# Ranking nanobody variants against a PTS EIIA domain

The target was a PTS EIIA type-2 domain-containing protein from Pseudomonadota.

Target sequence: MSAIAELMSTEDIFLDLEVPSKSRLLQEIARHMEAAHGLPRASVFQSLSLRERLGSTALGAGVAIPHARIGEFHRVRGVYARLRRAISFAAPDGLPVSDVLVLLVPQQVSAAHFEILAEAARMFADRRFRQRLSRCEAAREVRQAFADWPGERPGN

Starting nanobody, numbered sequentially along the chain: QVQLVETGGGLVQPGGSLRLSCTASGFIFMIYNMNWVRQAPGKGLEWLSGILILDFELYYADSVKGRFTISRDNAKNTLYLQMNSLQPDDTAVYFCAKDKKTSNLDIGPDLDRLYWGQGTQVTVSS

Folding the sequences together gives this model.
């Protein structure tokens, strides 16, 4: 089972989320983290926004991985959102983003935390994984897709 | 095909500054660790600085800490090295280097795991 699947429960998975912009997306994520996990909404929004101002977290191919350090944590937490309509994210390939994995990381990071970030980036670089996510119709299917991802693929 | 093209080298007086750029293509730039390495005349390769996947963390060799700043613009696929307070012993060919793997967390001097550009000459003359 991929470590990414353990970072989120089904309540941390949004399908067909409607937001008009990156800023509203980050606000919705912050609201969720407060409601579901007790994290201060203002801190989450500010940290994610400050990181985005340093440079886009879009990978291309419709994917972004917004991330930030949050001092209230001692482990990584994830939120996955598939957007109903793709939004502008200043992606390197110029394409709008519809797949978003938000990663909130402890202030005191370890090598294990970096391995999680690297795995997440590698997962979303895999076209077959992205296609599986696009076909998911329930949060449990999304979590299962993360859990089923085999890791390294031969010849890639 | 992976390409790394360094620019911004040149001649500068001691105490001066230069900003090096490295334009990358042929891979998903932001998900690889990126590095600066140099080779002074008649010397071996010296790792200077690295920036982790997704710009998560920055690292510097003791010899340049406080004087050099690594950064990158992932939208432009460009890596930067801002070099301040340059001294004659900073004279070298400077290389942009890509980690061969996406998940290496061993930042630093293991140079065998890097893919290299052609380099840009920096000369600091008194």
């Amino acid at each position: 089972m991929s470590a990414i699947a353990e970072l989120m429960s089904t309540e941390d998975i949004f399908l067909d989320l409607e937001v008009p912009s990156k800023s509203r997306l980050l606000q919705e994520i912050a609201r969720h983290m407060e409601a579901a996990h007790g994290l201060p909404r203002a801190s989450v929004f500010q940290s994610l926004s400050l990181r985005e101002r340093l440079g886009s977290t879009a990978l291309g191919a419709g994917v972004a991985i917004p991330h930030a350090r949050i001092g209230e944590f001692h482990r990584v937490r994830g939120v996955y959102a598939r957007l109903r309509r793709a939004i502008s994210f200043a992606a390197p390939d110029g394409l709008p983003v519809s797949d978003v994995l938000v990663l909130l990381v402890p202030q005191q990071v370890s090598a294990a935390h970096f391995e999680i970030l690297a795995e997440a980036a590698r997962m979303f670089a895999d076209r077959r994984f992205r296609q599986r996510l696009s076909r998911c119709e329930a949060a449990r299917e999304v979590r299962q897709a993360f859990a089923d991802w085999p890791g390294e693929r031969p010849g890639n | 095909q992976v390409q790394l093209v360094e620019t911004g080298g040149g001649l500068v007086q001691p105490g001066g500054s230069l900003r090096l750029s490295c334009t990358a293509s042929g891979f998903i730039f932001m998900i690889y660790n990126m590095n600066w390495v140099r080779q002074a005349p008649g010397k071996g390769l010296e790792w200077l600085s690295g920036i982790l996947i997704l710009d998560f963390e920055l690292y510097y060799a003791d010899s340049v800490k406080g004087r050099f700043t690594i950064s990158r613009d992932n939208a432009k696929n460009t890596l930067y090295l801002q070099m301040n307070s340059l001294q004659p012993d900073d004279t070298a060919v400077y290389f942009c280097a890509k980690d061969k793997k996406t998940s290496n967390l061993d930042i630093g001097p293991d140079l065998d795991r890097l893919y290299w550009g052609q380099g840009t000459q920096v000369t600091v003359s008194s």

None of these binders was made or tested, so every structure and outcome is a prediction.

## Variant 1: Phe56Trp

Once Phe56Trp was in place, the binder was predicted to hold the target more loosely. In the binder's CDR2 loop, Phe56 had nestled among target His67, Arg69, Val105, Val109, Phe114 and Leu117. Tryptophan gave no reliable pose, perhaps because its larger ring did not fit.

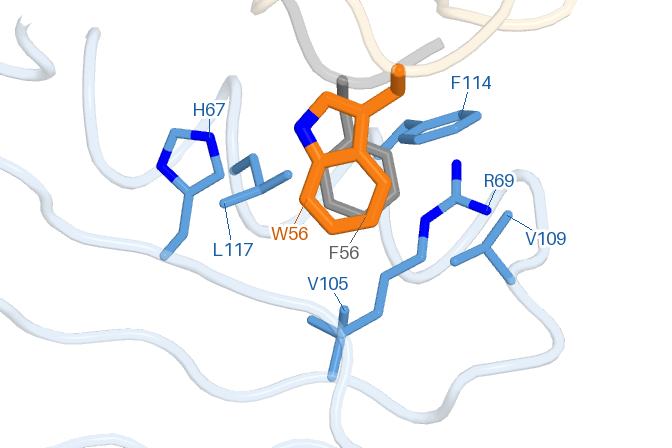
Phe56Trp, with the old side chain gray, the new one orange, and target residues including His67, Arg69 and Phe114 blue. The close-ups each come from a single predicted structure, whose polar contacts are dashed; the text follows the consensus of the predictions, so the two can differ.

## Variant 2: Asp55Tyr

The predicted consequence of Asp55Tyr was roughly unchanged binding. Binder Asp55 had only grazed target Arg51, whereas tyrosine lay against target Arg69 and Val109. The binder shifted, gaining some contacts but losing others, including a backbone hydrogen bond to target Arg51. These changes may have cancelled out, and the start remained the best design so far.

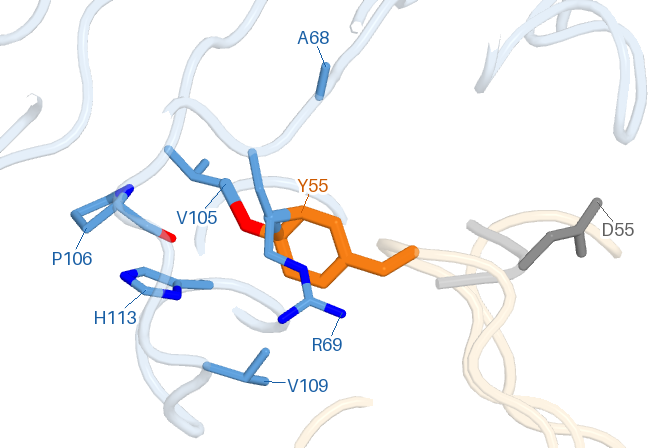
Asp55Tyr near target Arg69 and Val109, with the old binder laid onto the new pose.

## Variant 3: Leu52Arg

With Leu52Arg, the modelled complex seemed more tightly bound. At this CDR2 position, leucine and arginine both touched target Phe114, so the contacts alone did not explain the gain. Arginine's positive charge may have interacted favorably with the aromatic ring. The swap was kept.

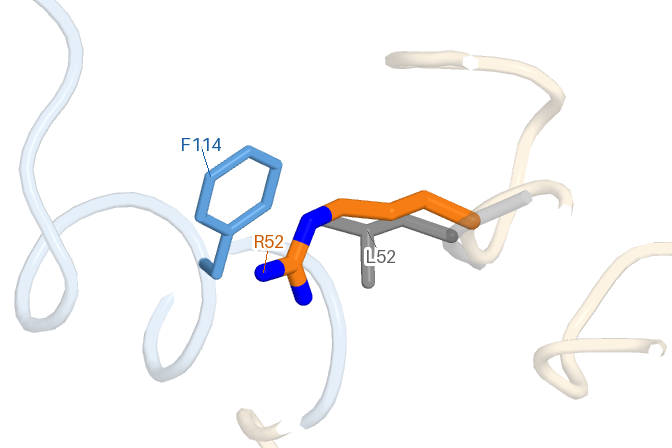
Leu52Arg beside target Phe114.

## Variant 4: Thr102Phe

Next came Thr102Phe, and predicted affinity worsened sharply. In the binder's CDR3 loop, Thr102 had rested against target Arg122. With phenylalanine, the binder could not be placed reliably, suggesting too little room for a bulky ring.

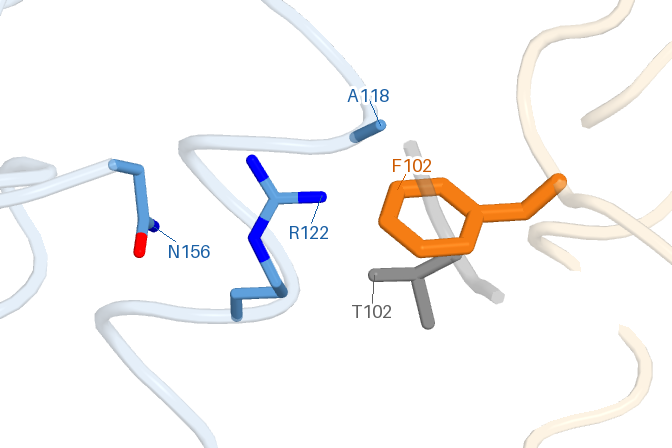
Thr102Phe near target Ala118 and Arg122.

## Variant 5: Tyr32Arg

Carrying Tyr32Arg, the binder was expected to bind about as well as the best design so far. Neither side chain at this CDR1 position made lasting contact with the target. The pose moved, bringing binder Ile28 and Ile31 onto target Ala121 and Ala118, while binder Ile53 left target Leu117 and Ala118. The swap was not kept.

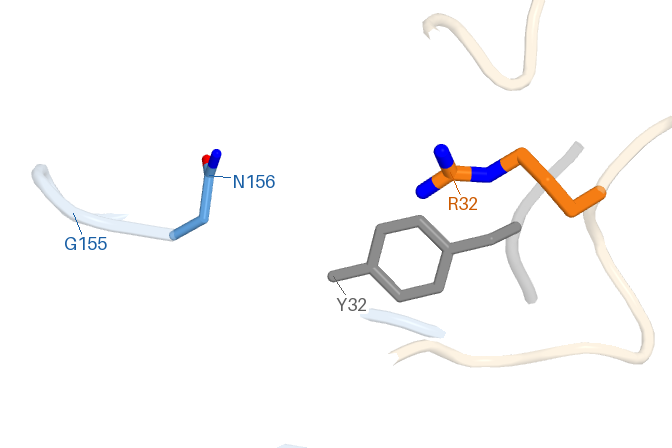
Tyr32Arg with target Gly155 and Asn156.

## Variant 6: Phe56Leu

Once Phe56Leu was introduced, the binder's predicted grip loosened. No dependable pose emerged with leucine in place of the ring that had reached target His67, Phe114 and their neighbors. Since tryptophan had also fared worse, the site probably suited phenylalanine's shape as well as its hydrophobicity.

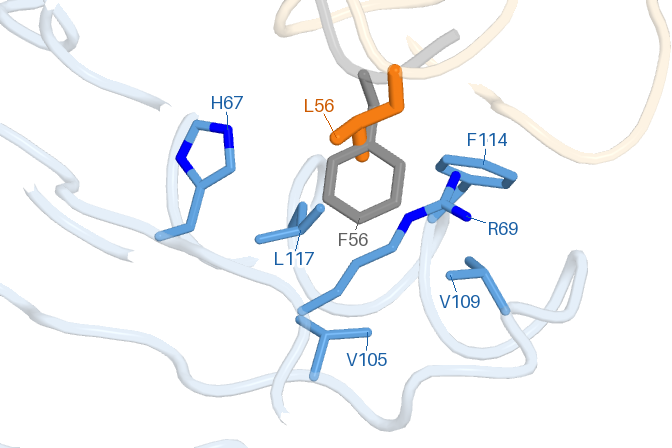
Phe56Leu among target His67, Arg69, Phe114 and Leu117.

## Variant 7: Ile53Ala

The computed effect of Ile53Ala was stronger binding. In CDR2, Ile53 had leaned on target Leu117 and Ala118, while alanine made no persistent contact. The binder resettled, with its Ile28 meeting target Ala121 and Arg122 and its Ile31 meeting target Ala118. Binder Phe56 left target His67, Val105 and Phe114. Trimming the side chain may have allowed a better overall fit, and the swap was carried forward.

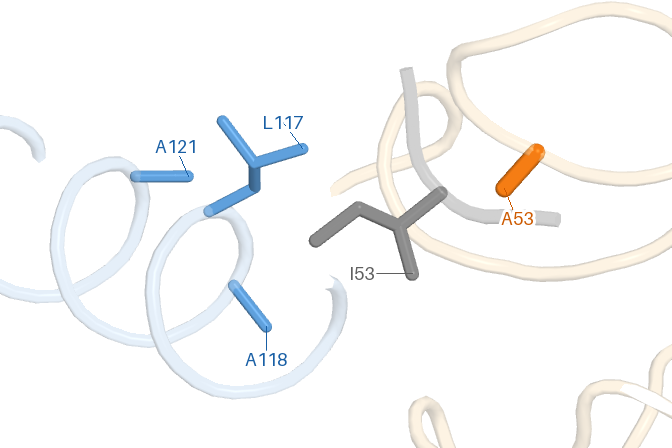
Ile53Ala near target Leu117, Ala118 and Ala121.

## Variant 8: Ile28Thr

With Ile28Thr, the predicted complex seemed more loosely bound. In CDR1, Ile28 had covered target Ala121 and Arg122, but threonine merely brushed target Leu59. The shorter, more polar side chain was probably a poorer match for that helical surface.

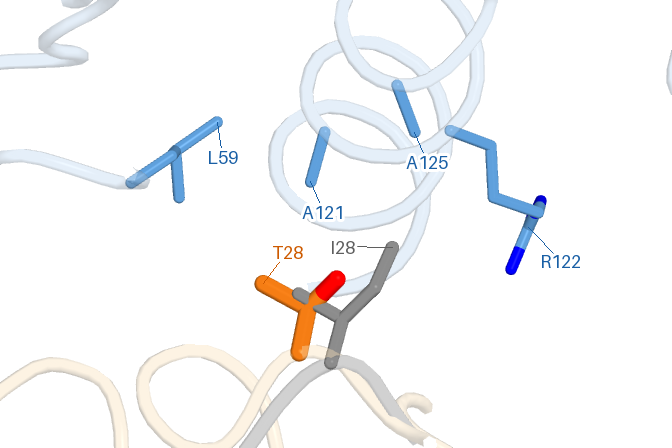
Ile28Thr with target Leu59, Ala121 and Arg122.

## Variant 9: Arg52Tyr

After Arg52Tyr, predicted affinity fell steeply. Tyrosine preserved the contact with target Phe114 and removed a positive charge close to target Arg69, so the contacts offered no clear explanation. Arginine had now outranked both leucine and tyrosine, hinting that its charge or flexibility outweighed any repulsion.

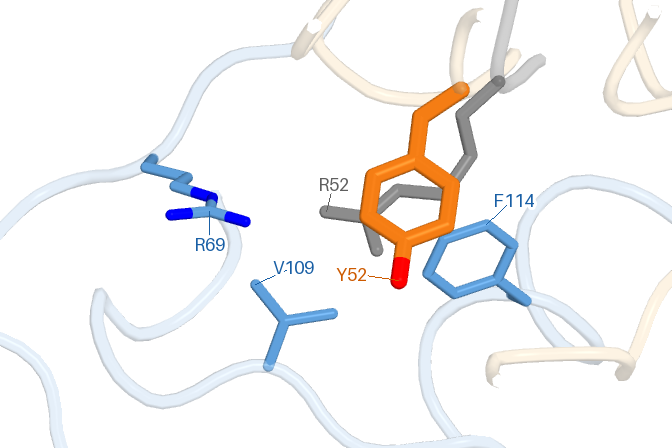
Arg52Tyr near target Arg69, Val109 and Phe114.

## Variant 10: Ser103Ala

Carrying Ser103Ala, the binder formed a stronger predicted interaction than the best design so far. In CDR3, Ser103 had hydrogen-bonded to target Glu115. Alanine gave up that bond but stayed against the glutamate and reached target Phe114, which binder Asp55 now touched too. Nonpolar contact was apparently worth more here than a hydrogen bond that water could also supply. The swap was retained.

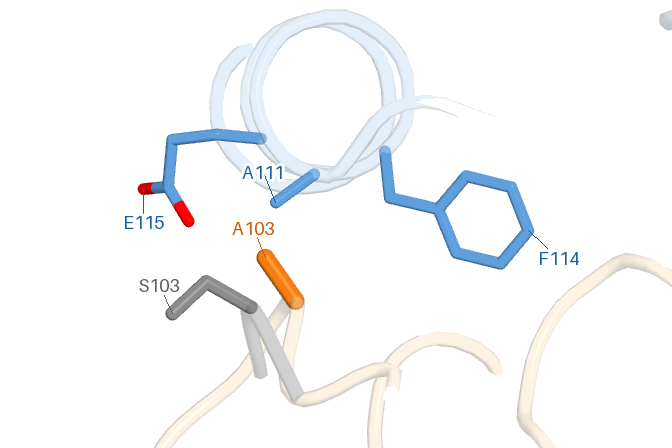
Ser103Ala beside target Ala111, Phe114 and Glu115.

## Variant 11: Leu54Phe and Ile107Gly

Once Leu54Phe and Ile107Gly were made, the binder was predicted to bind more tightly. Like leucine, binder Phe54 formed backbone hydrogen bonds to target Arg51 and His67 and pressed against target His67, Phe114 and Leu117. It also reached target Ala118. Binder position 107, in CDR3, had no regular target contact before or after. The ring may have filled the site better, but neither swap was tried alone. Both were kept.

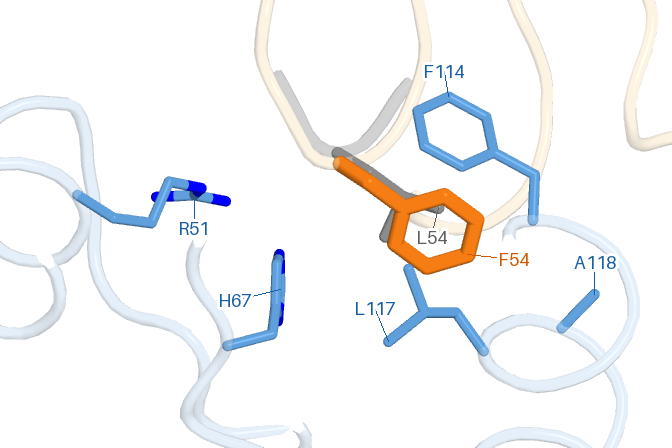
Leu54Phe among target Arg51, His67, Phe114, Leu117 and Ala118.

## Variant 12: Ile31Glu

The predicted result of Ile31Glu was much weaker binding. In CDR1, Ile31 had lain against target Ala118 and Arg122. Glutamate kept the alanine contact and formed a salt bridge with the arginine, which lost its hydrogen bond to binder Thr102. The bridge probably could not repay that loss and the cost of partly burying a charge.

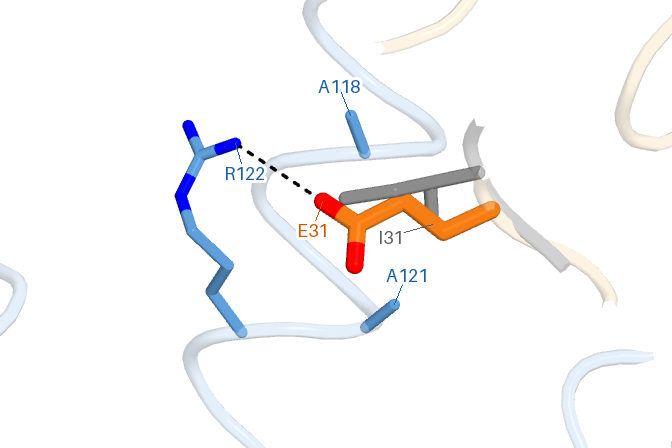
Ile31Glu near target Ala118, Ala121 and Arg122.

## Variant 13: Asp55Gly

With Asp55Gly, the modelled complex seemed far more loosely bound. By this stage, binder Asp55 formed a salt bridge with target Arg69 and touched target Phe114. Glycine did neither, and binder Phe54 lost its backbone hydrogen bond to target His67. Besides removing contacts, glycine may have made CDR2 too flexible.

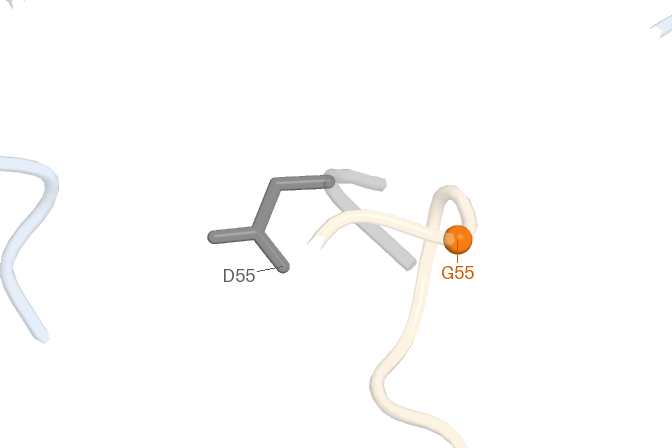
Asp55Gly, with the old binder laid onto the new pose and no target residue close enough to draw.

## Variant 14: Phe56Trp and Glu57Gln

Phe56Trp and Glu57Gln came together, and computed affinity worsened. Binder Phe56 now sat against the target's Arg51 and Leu54, and tryptophan kept those contacts while adding target Gly55. Glutamine lost binder Glu57's faint contact with target Arg69. The larger ring, the missing negative charge or both could have been responsible.

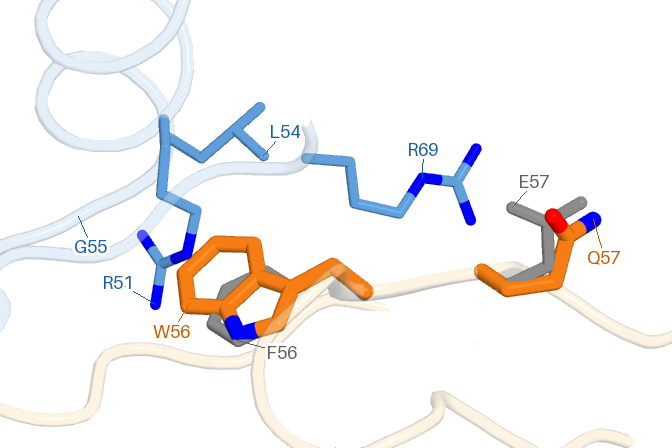
Phe56Trp and Glu57Gln with target Arg51, Leu54, Gly55 and Arg69.

## Variant 15: Asp55Gly and Phe56Lys

Carrying Asp55Gly and Phe56Lys, the binder was expected to bind far more weakly than the best design so far. No trustworthy pose emerged. The swaps removed the aspartate that had paired with target Arg69 and put a positive charge where a ring had met target Arg51. Asp55Gly had been very costly alone, so lysine's share was unclear.

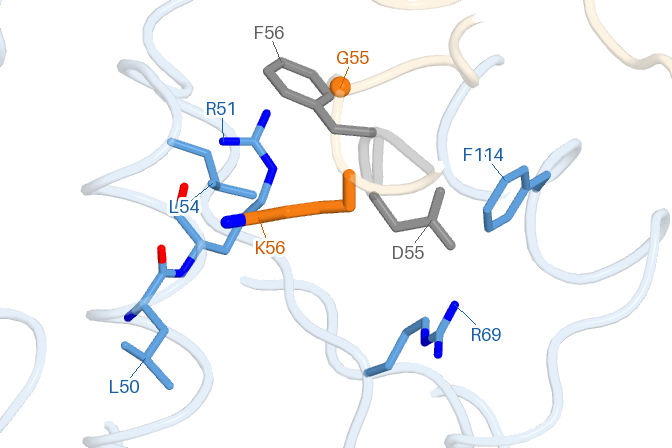
Asp55Gly and Phe56Lys laid onto the earlier design's pose, near target Arg51, Leu54, Arg69 and Phe114.

## The best design and what the target favored

Variant 11 ranked best overall, with predicted binding far better than the start and a confidently modelled interface. It carried Leu52Arg, Ile53Ala, Leu54Phe, Ser103Ala and Ile107Gly.

Final sequence: QVQLVETGGGLVQPGGSLRLSCTASGFIFMIYNMNWVRQAPGKGLEWLSGIRAFDFELYYADSVKGRFTISRDNAKNTLYLQMNSLQPDDTAVYFCAKDKKTANLDGGPDLDRLYWGQGTQVTVSS

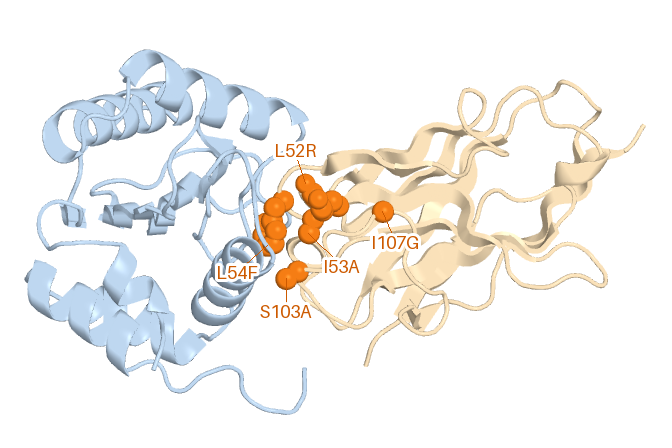
The final complex, with the target pale blue, the binder pale orange, and side chains that differ from the start as orange spheres.

Along the target's helical surface from Ala111 to Arg122, the predictions favored mostly nonpolar partners. Binder Ile28 and Ile31 covered the region around target Ala118, Ala121 and Arg122, while binder Ala103 and Leu105, the latter never varied, met target Ala111 and Phe114. The binder's small, polar Thr102 supplied hydrogen bonds to target Glu115 and Arg122.

In CDR2, the predictions favored arginine at 52 against target Phe114, a small residue at 53, aspartate at 55 to pair with target Arg69, and phenylalanine at 56. Binder position 54 contributed backbone hydrogen bonds and a large hydrophobic side chain, though phenylalanine there was only assessed alongside Ile107Gly.

The predictions argued against threonine at binder position 28, glutamate at 31, tyrosine at 52, glycine at 55, a bulky ring at 102 and the replacements tried at 56. Fit seemed to matter more than any single bond, since one variant gained a salt bridge and fell sharply, while another gave up a hydrogen bond and improved.